# Editing a minibinder against a Sphingomonadaceae ABC-three component protein

The target is an ABC-three component system protein from Sphingomonadaceae, possibly a single domain of it.

Target sequence: MTSLSINQKGASAGGDVVARDKVSVTNVYNGAASTLQRLWDRLEEEIRTDTVTRDWVDNLQFFREKVAVDGVVGLEDKLKHAGRASDTLMAMRQKEMFVKLLSRYELFSSAQEILAFCLHRIQHEFDTYISPKLGELTKAEIDAIISERVVYPVINDCGAGVFQLNHGLVLGMIYWLGEQCFVRWHS

The site is mostly helical. It combines nonpolar and aromatic side chains (Val28, Tyr29, Phe62, Phe117, Tyr129) with histidines (His120, His124) and charged groups (Arg38, Arg42, Asp55, Asp58, Glu113). The binder has 64 residues and meets the site with two helices.

Starting binder: MTPEERYYERRHAAFVRFGEHLASASDEYDSGGIPSEAEYKAQIRAAMDRYQDELRRIDEEAAQ

Computed backbone of the complex, before any changes:
Amino acid sequence: MTSLSINQKGASAGGDVVARDKVSVTNVYNGAASTLQRLWDRLEEEIRTDTVTRDWVDNLQFFREKVAVDGVVGLEDKLKHAGRASDTLMAMRQKEMFVKLLSRYELFSSAQEILAFCLHRIQHEFDTYISPKLGELTKAEIDAIISERVVYPVINDCGAGVFQLNHGLVLGMIYWLGEQCFVRWHS
Amino acid sequence: MTPEERYYERRHAAFVRFGEHLASASDEYDSGGIPSEAEYKAQIRAAMDRYQDELRRIDEEAAQ
């Protein structure tokens, strides 16, 4: 790793390396990146050999066990309370895209682990950069932050391989987490 | 560094440590250092629990 002219010491300083530049992977992120690459390699082998599992890995089961109990039930009503009712039709379609992806790959344990890591990444970025701003910024400003802090990093970190993640699919993951009460759109 | 920047840095560092713990468990499982799937799953759960505890502590301190 050559010394980049980043303006801060330490991989965790500022966090902007991940949010801004694809080339800015640090030694700290190399551990997570190598884990994802090994999971992708294992997934390719599992698919090739039809090696399936009947069990959910704990990381992914964490997100599937939660049922929304926060006073607003269902994605449509959550978006309405957040002032995003105009997004509802597309959000439902994008959530369905993710549900189809999950259904297609859930029998492969490595796919479950990759998806669980992606979901943890999305929840982390949303809770860190989006949730505190929901009462302060316009819808357009929030949407821009979602793209920059959540969608782009997830595509960069998790978008390789057979999933072929794109903007709409990552939004679908965000909306699915919202429905599961792991991401809160309303204040 | 502002209090807001420190908060983001702390949460980012927690997520990075989570990724490092996952990578370490994966390496040890692949190499035979963790010989069973049950122990591997336990390491993953422990990593997740530590990460959540760190975030809770960071958020509690920021609310003070």
């Amino acid at each position: 790793m050559t010394s980049l002219s980043i303006n801060q010491k330490g991989a965790s300083a500022g966090g902007d390396v991940v949010a801004r530049d694809k080339v800015s992977v640090t030694n700290v992120y190399n551990g997570a990146a190598s884990t994802l690459q090994r999971l992708w390699d294992r997934l390719e082998e599992e698919i090739r050999t039809d090696t399936v599992t009947r069990d959910w890995v704990d990381n992914l089961q964490f997100f599937r066990e939660k049922v929304a109990v926060d006073g607003v039930v269902g994605l449509e009503d959550k978006l309405k309370h957040a002032g995003r009712a105009s997004d509802t039709l597309m959000a439902m379609r994008q959530k369905e895209m993710f549900v189809k992806l999950l259904s297609r790959y859930e029998l492969f344990s490595s796919a479950q682990e990759i998806l669980a890591f992606c979901l943890h990444r999305i929840q982390h970025e949303f809770d860190t950069y989006i949730s505190p701003k929901l009462g302060e910024l316009t819808k357009a400003e929030i949407d821009a932050i979602i793209s920059e802090r959540v969608v782009y990093p997830v595509i960069n970190d998790c978008g390789a391989g057979v999933f072929q993640l794109n903007h709409g699919l990552v939004l679908g993951m965000i909306y699915w987490l919202g429905e599961q009460c792991f991401v809160r759109w309303h204040s | 560094m502002t209090p807001e920047e420190r908060y983001y840095e702390r949460r980012h560092a927690a997520f990075v440590r989570f990724g490092e713990h996952l990578a370490s468990a994966s390496d040890e499982y692949d190499s035979g250092g963790i010989p069973s799937e049950a122990e591997y799953k336990a390491q993953i759960r422990a990593a997740m629990d530590r990460y959540q505890d760190e975030l809770r502590r960071i958020d509690e301190e920021a609310a003070q």

Every structure and binding outcome here is computed, not measured. Each variant is compared with the parent, the best design up to that point. Edits always refer to the binder.

## Helix 1 and the target's aromatic residues

Predicted affinity following H12D turns out higher. Binder His12 lies against target Tyr29 and hydrogen-bonds to it. Asp12 instead bonds to target His124 and Tyr129, and the binder settles into a different position, where its Ser26 bonds to target Arg38. A short carboxylate plausibly suits these hydrogen-bond donors. H12D is carried forward.

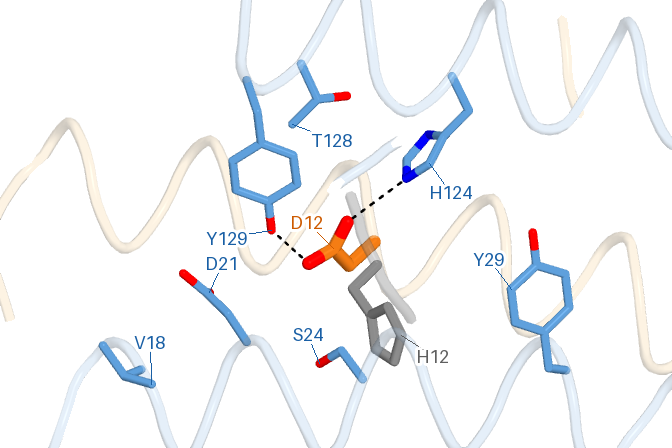
H12D near target Tyr29, His124 and Tyr129, with the old side chain gray, the new one orange and target residues blue. These views use one predicted model apiece and draw its polar contacts as dashes; the discussion ignores those that don't recur across predictions.

F15A/L22E versus the parent: predicted far worse. Binder Phe15 nestles among target Val28, Phe117, His120, Arg121 and His124, and Leu22 covers target Phe117. The variant cannot be placed reliably, so its contacts are unknown. Removing a ring and putting a charge beside a greasy surface could each be costly.

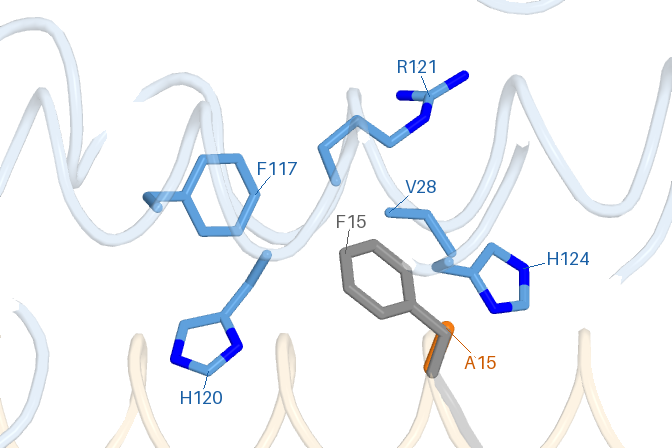
F15A laid onto the parent's pose, among target Val28, Phe117, His120, Arg121 and His124.

Modelled binding under F15Y is preserved. Tyr15 keeps target His120, Arg121 and His124 but trades Val28 and Phe117 for Tyr29, while binder Ser26 loses its bond to target Arg38. The added hydroxyl brings no evident benefit, and Phe15 stays.

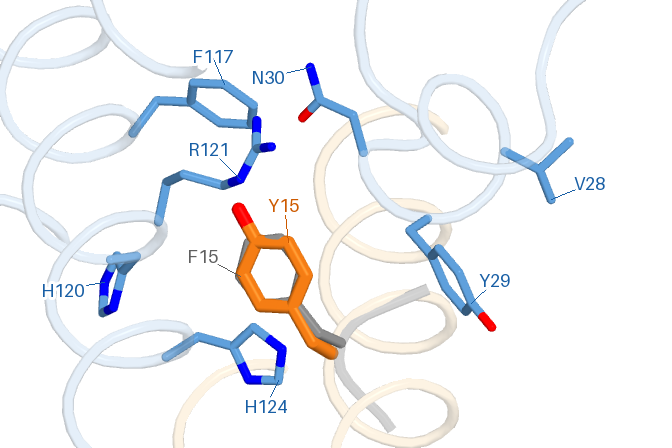
F15Y beside target Tyr29, Phe117, His120, Arg121 and His124.

## Where both helices meet the target

Computed affinity following Y8K/I44V turns out much higher. Lys8 in helix 1 rests against target Thr128 and Tyr129 as Tyr8 does, despite the nearby positive charge of target Lys133. In helix 2, Ile44 grazes target Asn59, and Val44 grazes both Asn59 and Glu113. Elsewhere, binder Phe18 reaches target Phe117 and binder Gln52 bonds to target His120. These modest changes do not explain so large a gain, and neither edit can be credited alone. Both enter the parent.

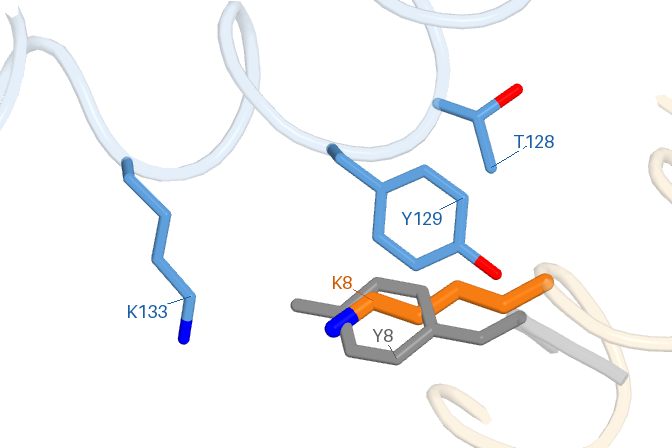
Y8K next to target Thr128, Tyr129 and Lys133.

Against this parent, D12R/Y40L is predicted to be far worse. Arg12 only brushes target His124, giving up the aspartate's bonds to His124 and Tyr129. In helix 2, Tyr40 bonds to target Arg42 and Glu113, whereas Leu40 has no polar tip and just skims Arg38. The binder moves, and its Asp27 loses a salt bridge to target Arg38. Lost hydrogen bonds on both helices are a likely cause.

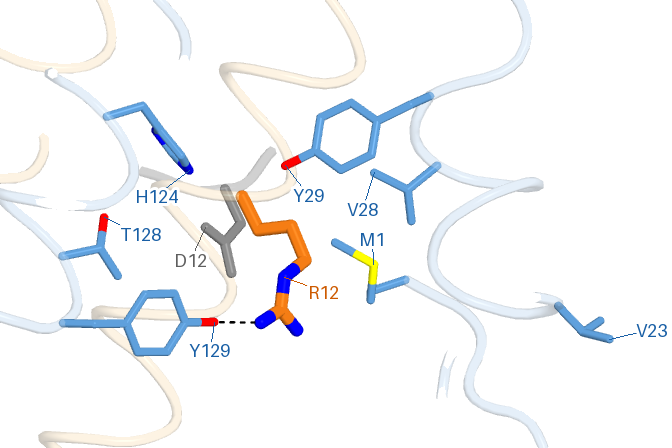
D12R near target His124, Thr128 and Tyr129.

Predicted binding under F15Y, now on the newer parent, is impaired. The ring again leaves target Phe117, while picking up Val28, Tyr29 and His120. The recently gained contacts of binder Phe18 with target Phe117 and binder Gln52 with target His120 disappear. The hydroxyl's effect seems to depend on how the neighboring residues are seated.

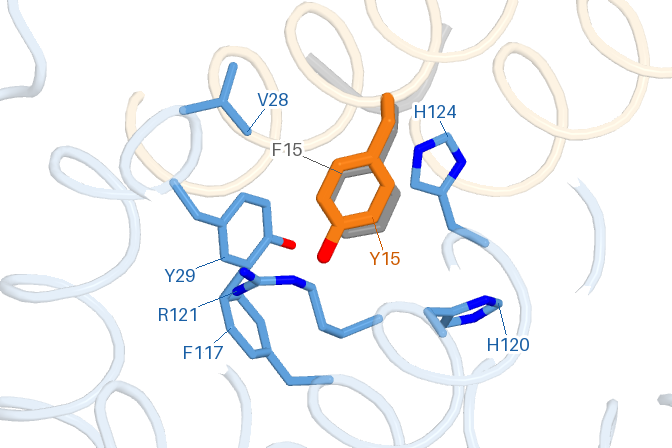
F15Y among target Val28, Tyr29, Phe117, His120 and His124.

Expected affinity following D12N/K41P turns out much lower. Asn12 retains the bonds to target His124 and Tyr129, though without the charge or the snug fit against Tyr129. Binder Lys41 forms a salt bridge with target Asp55 and bonds to Thr53 and Ser109, but Pro41 merely grazes Asp58. Binder Tyr40 also loses its bond to target Glu113. Proline lacks the backbone NH that a helix uses and may distort helix 2, although the asparagine could share the blame.

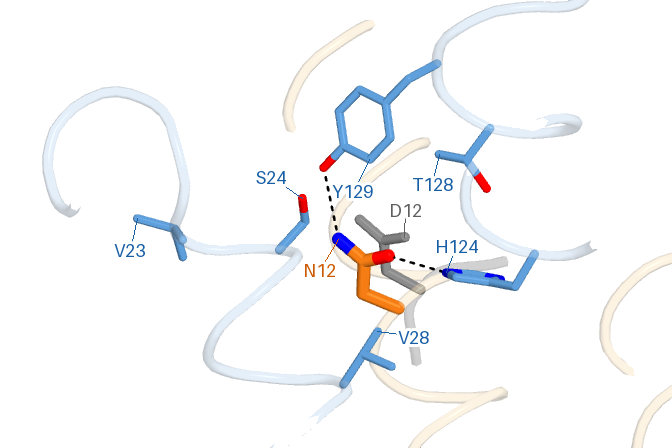
D12N beside target His124, Thr128 and Tyr129.

E9R/Q52R versus the parent: predicted equivalent. Position 9 in helix 1 stays clear of the target with either charge. In helix 2, Arg52 keeps the glutamine's contact with target Phe62 and its bond to His120, but drops the bond to Gln123. A long polar side chain apparently does much the same job. Neither edit is kept.

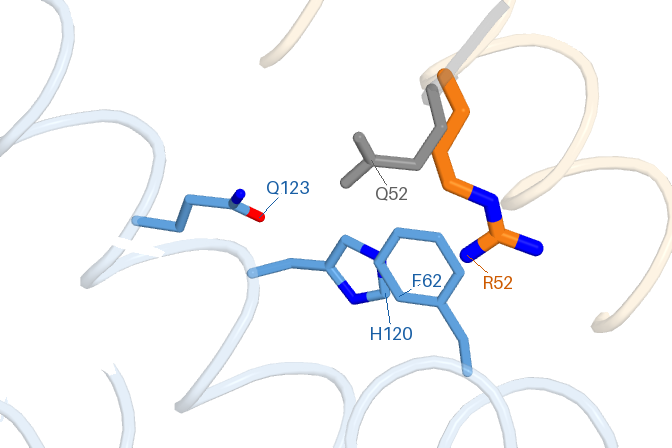
Q52R with target Phe62, His120 and Gln123.

## The middle of helix 1

Modelled binding under R11E/F18G is severely impaired. In the parent, binder Arg11 leans on target Thr128 and bonds to it, while Phe18 covers target Phe117 and His120. No dependable complex emerges for the variant. Glutamate may be repelled by nearby target Asp127, and glycine both removes a ring and tends to loosen helices, so either edit could be responsible.

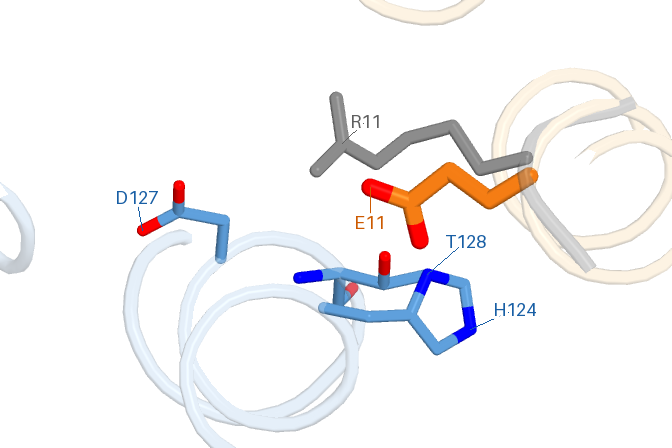
R11E laid onto the parent's pose, near target His124, Asp127 and Thr128.

Predicted affinity following G19I/D53A turns out higher. Gly19 has no side chain to offer, whereas Ile19 fits against target Val28, Tyr29 and Phe117. Position 53 in helix 2 is off the interface before and after. The binder reseats: its Phe15 and Phe18 leave target Phe117, and its Ser26 bonds to target Glu113. Filling a hydrophobic gap is the likelier explanation, though alanine may also steady helix 2. Both edits are carried forward.

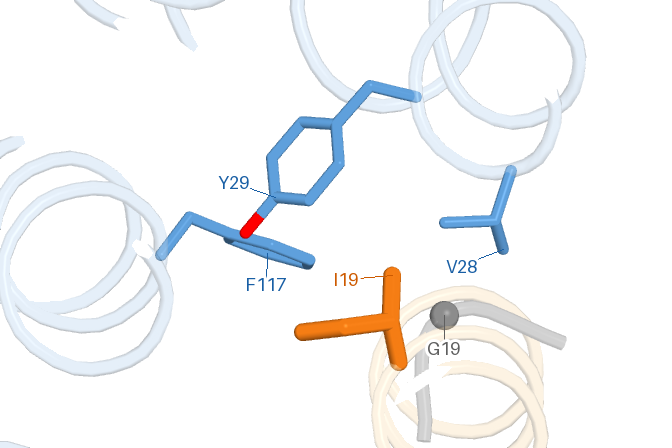
G19I facing target Val28, Tyr29 and Phe117.

Relative to the new parent, E9P/I19Q is predicted to be worse. Gln19 still meets target Phe117 but loses Val28 and Tyr29, as might be expected of a polar amide on a greasy patch. Pro9, like Glu9, makes no lasting contact, yet it could disturb helix 1. The result fits a hydrophobic preference at position 19 without isolating it.

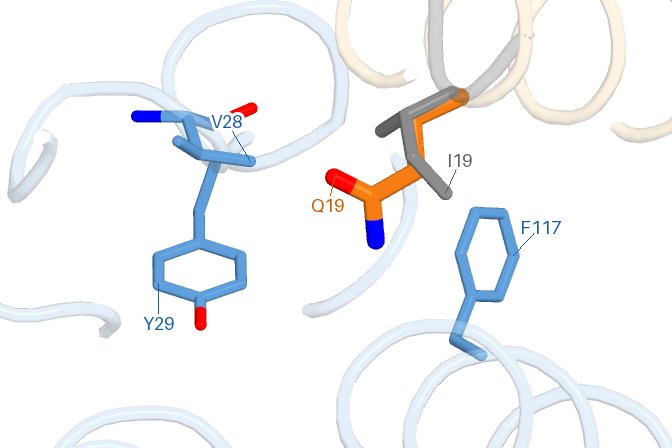
I19Q facing target Val28, Tyr29 and Phe117.

## Around target Asp58 and Asn59

Computed binding under R45Q is preserved. Arg45 in helix 2 forms a salt bridge with target Asp58, while Gln45 does not engage the target, and binder Met48 slips off target Asn59. The bridge seems to contribute little, perhaps because water competes well for these charges. The parent stands.

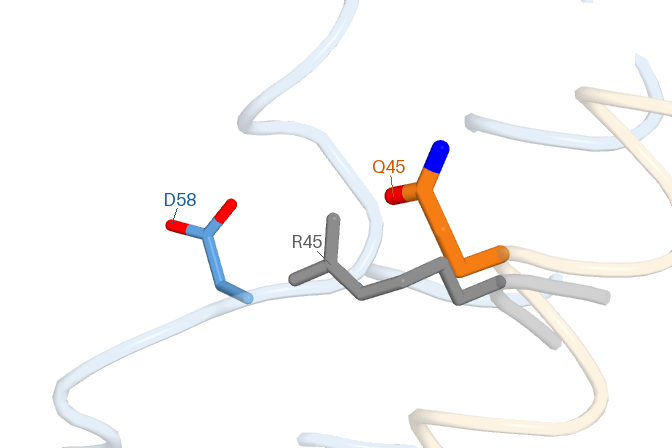
R45Q opposite target Asp58.

Expected affinity following L22V turns out essentially unchanged. Leu22 in helix 1 spans target Asn59 and Phe117, and the shorter Val22 reaches only Phe117. Nonpolar cover for that ring may be all this position needs to supply. Leu22 stays.

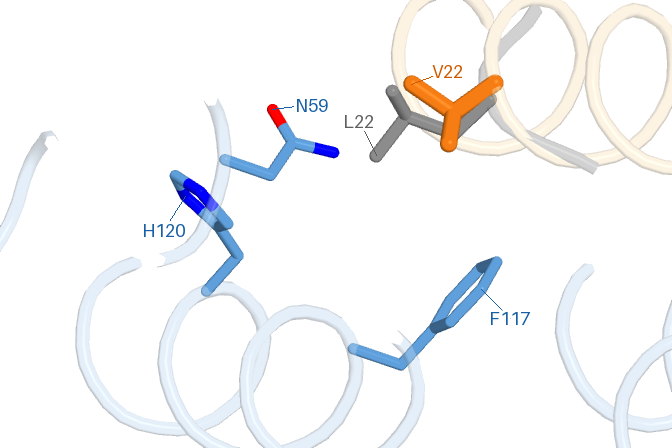
L22V near target Asn59, Phe117 and His120.

## Along the first half of helix 1

F15Y versus the current parent: predicted equivalent. Tyr15 keeps target Tyr29, His120, Arg121 and His124, loses Val25, and adds a hydrogen bond to Tyr29. Binder Tyr40 gains a bond to target Asn59, while binder Arg45 loses its bridge to target Asp58. Even with a bonding partner, tyrosine offers no net advantage and is not adopted.

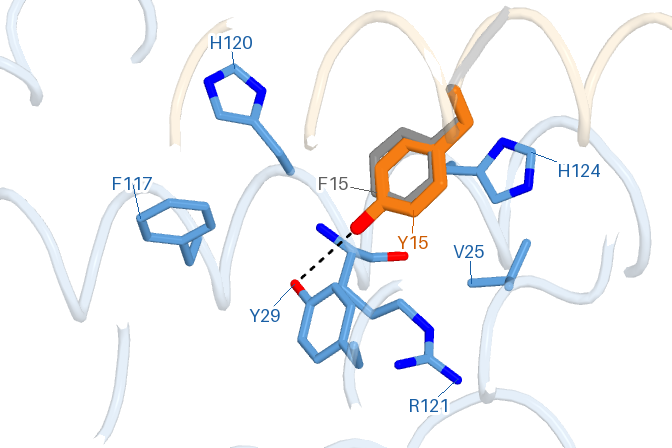
F15Y among target Val25, Tyr29, His120, Arg121 and His124.

Modelled binding under K8L is preserved. Leu8 lies against target Thr128 and Tyr129 as the lysine does, without the positive charge near target Lys133. Binder Tyr51 gains a bond to target His124, but binder Asp12 comes close to the similarly charged target Glu125. Lysine's charge appears dispensable, and its hydrocarbon stem may be what serves here. The parent keeps Lys8.

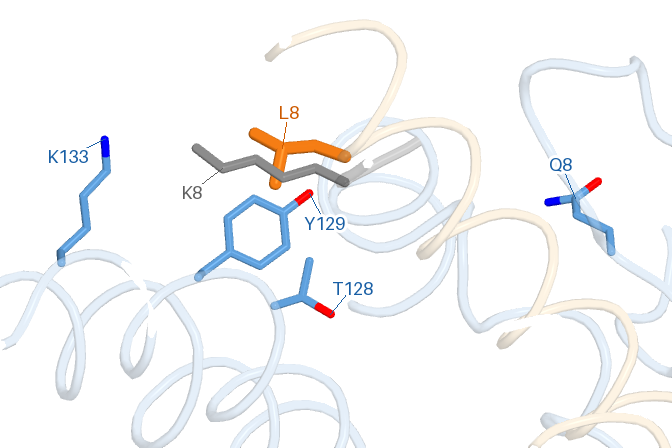
K8L next to target Thr128, Tyr129 and Lys133.

Predicted affinity following E9L turns out about the same. Glu9 has no persistent partner, and Leu9 only brushes target Val23 in a loop. So glancing a contact probably buries too little surface to matter, and the edit is dropped.

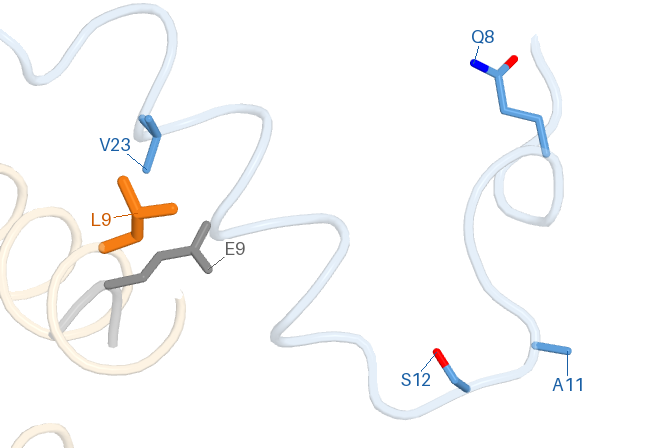
E9L near target Gln8, Ala11, Ser12 and Val23.

## Charged positions on both helices

Compared with the parent, E20R/R45A is predicted to be equivalent. Glu20 in helix 1 rests on target Val28, whereas Arg20 loses touch with the target. Ala45 gives up the salt bridge to target Asp58, although binder Lys41 now lies against that residue. As with R45Q, the bridge looks expendable. Neither edit is retained.

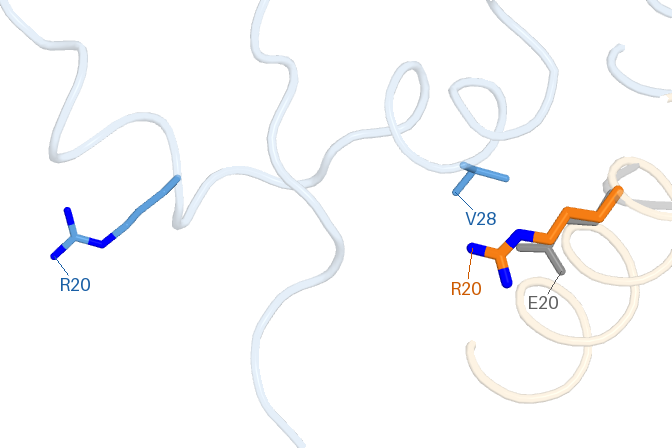
E20R near target Arg20 and Val28.

## The whole interface

The best design carries Y8K/H12D/G19I/I44V/D53A. It is predicted to bind far better than the start, with a confidently modelled interface.

Final binder: MTPEERYKERRDAAFVRFIEHLASASDEYDSGGIPSEAEYKAQVRAAMDRYQAELRRIDEEAAQ

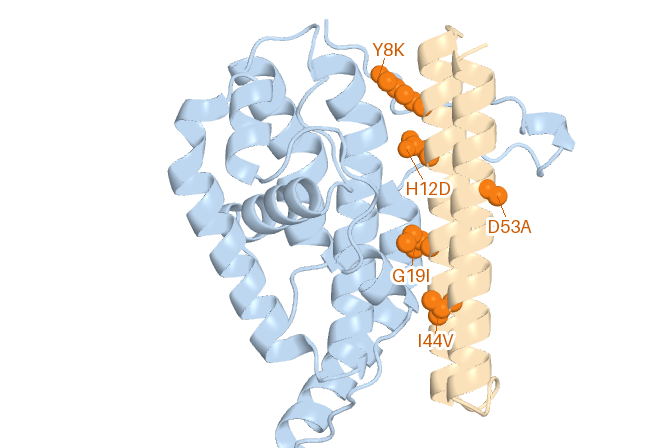
The final complex, with the target pale blue, the binder pale orange and side chains that differ from the start as orange spheres.

The predictions favor a nonpolar face on helix 1: Phe15 against target Tyr29, His120, Arg121 and His124, Phe18 against His120, Ile19 across Val28, Tyr29 and Phe117, and leucine or valine at 22 over Phe117. Beside it they favor Asp12, bonded to target His124 and Tyr129, the only gain traced to a single edit. Lysine or leucine serves at 8, and Val44 arrives only together with Lys8.

The favored model also keeps binder Arg11 on target Thr128, Tyr40 on target Glu113, Lys41 on target Asp55, and Asp27 and Asp30 against target Arg38, though none is tested alone. Binder positions 9, 20, 45 and 52 look permissive.

The predictions argue against stripping the rings at 15 and 18, putting polar groups at 19 or 22, reversing the charge at 11 or 12, removing the hydrogen bonds at 40, and placing proline within the helices. All of these cautions come from paired edits. Tyrosine at 15, tested alone, never improves predicted binding and once lowers it.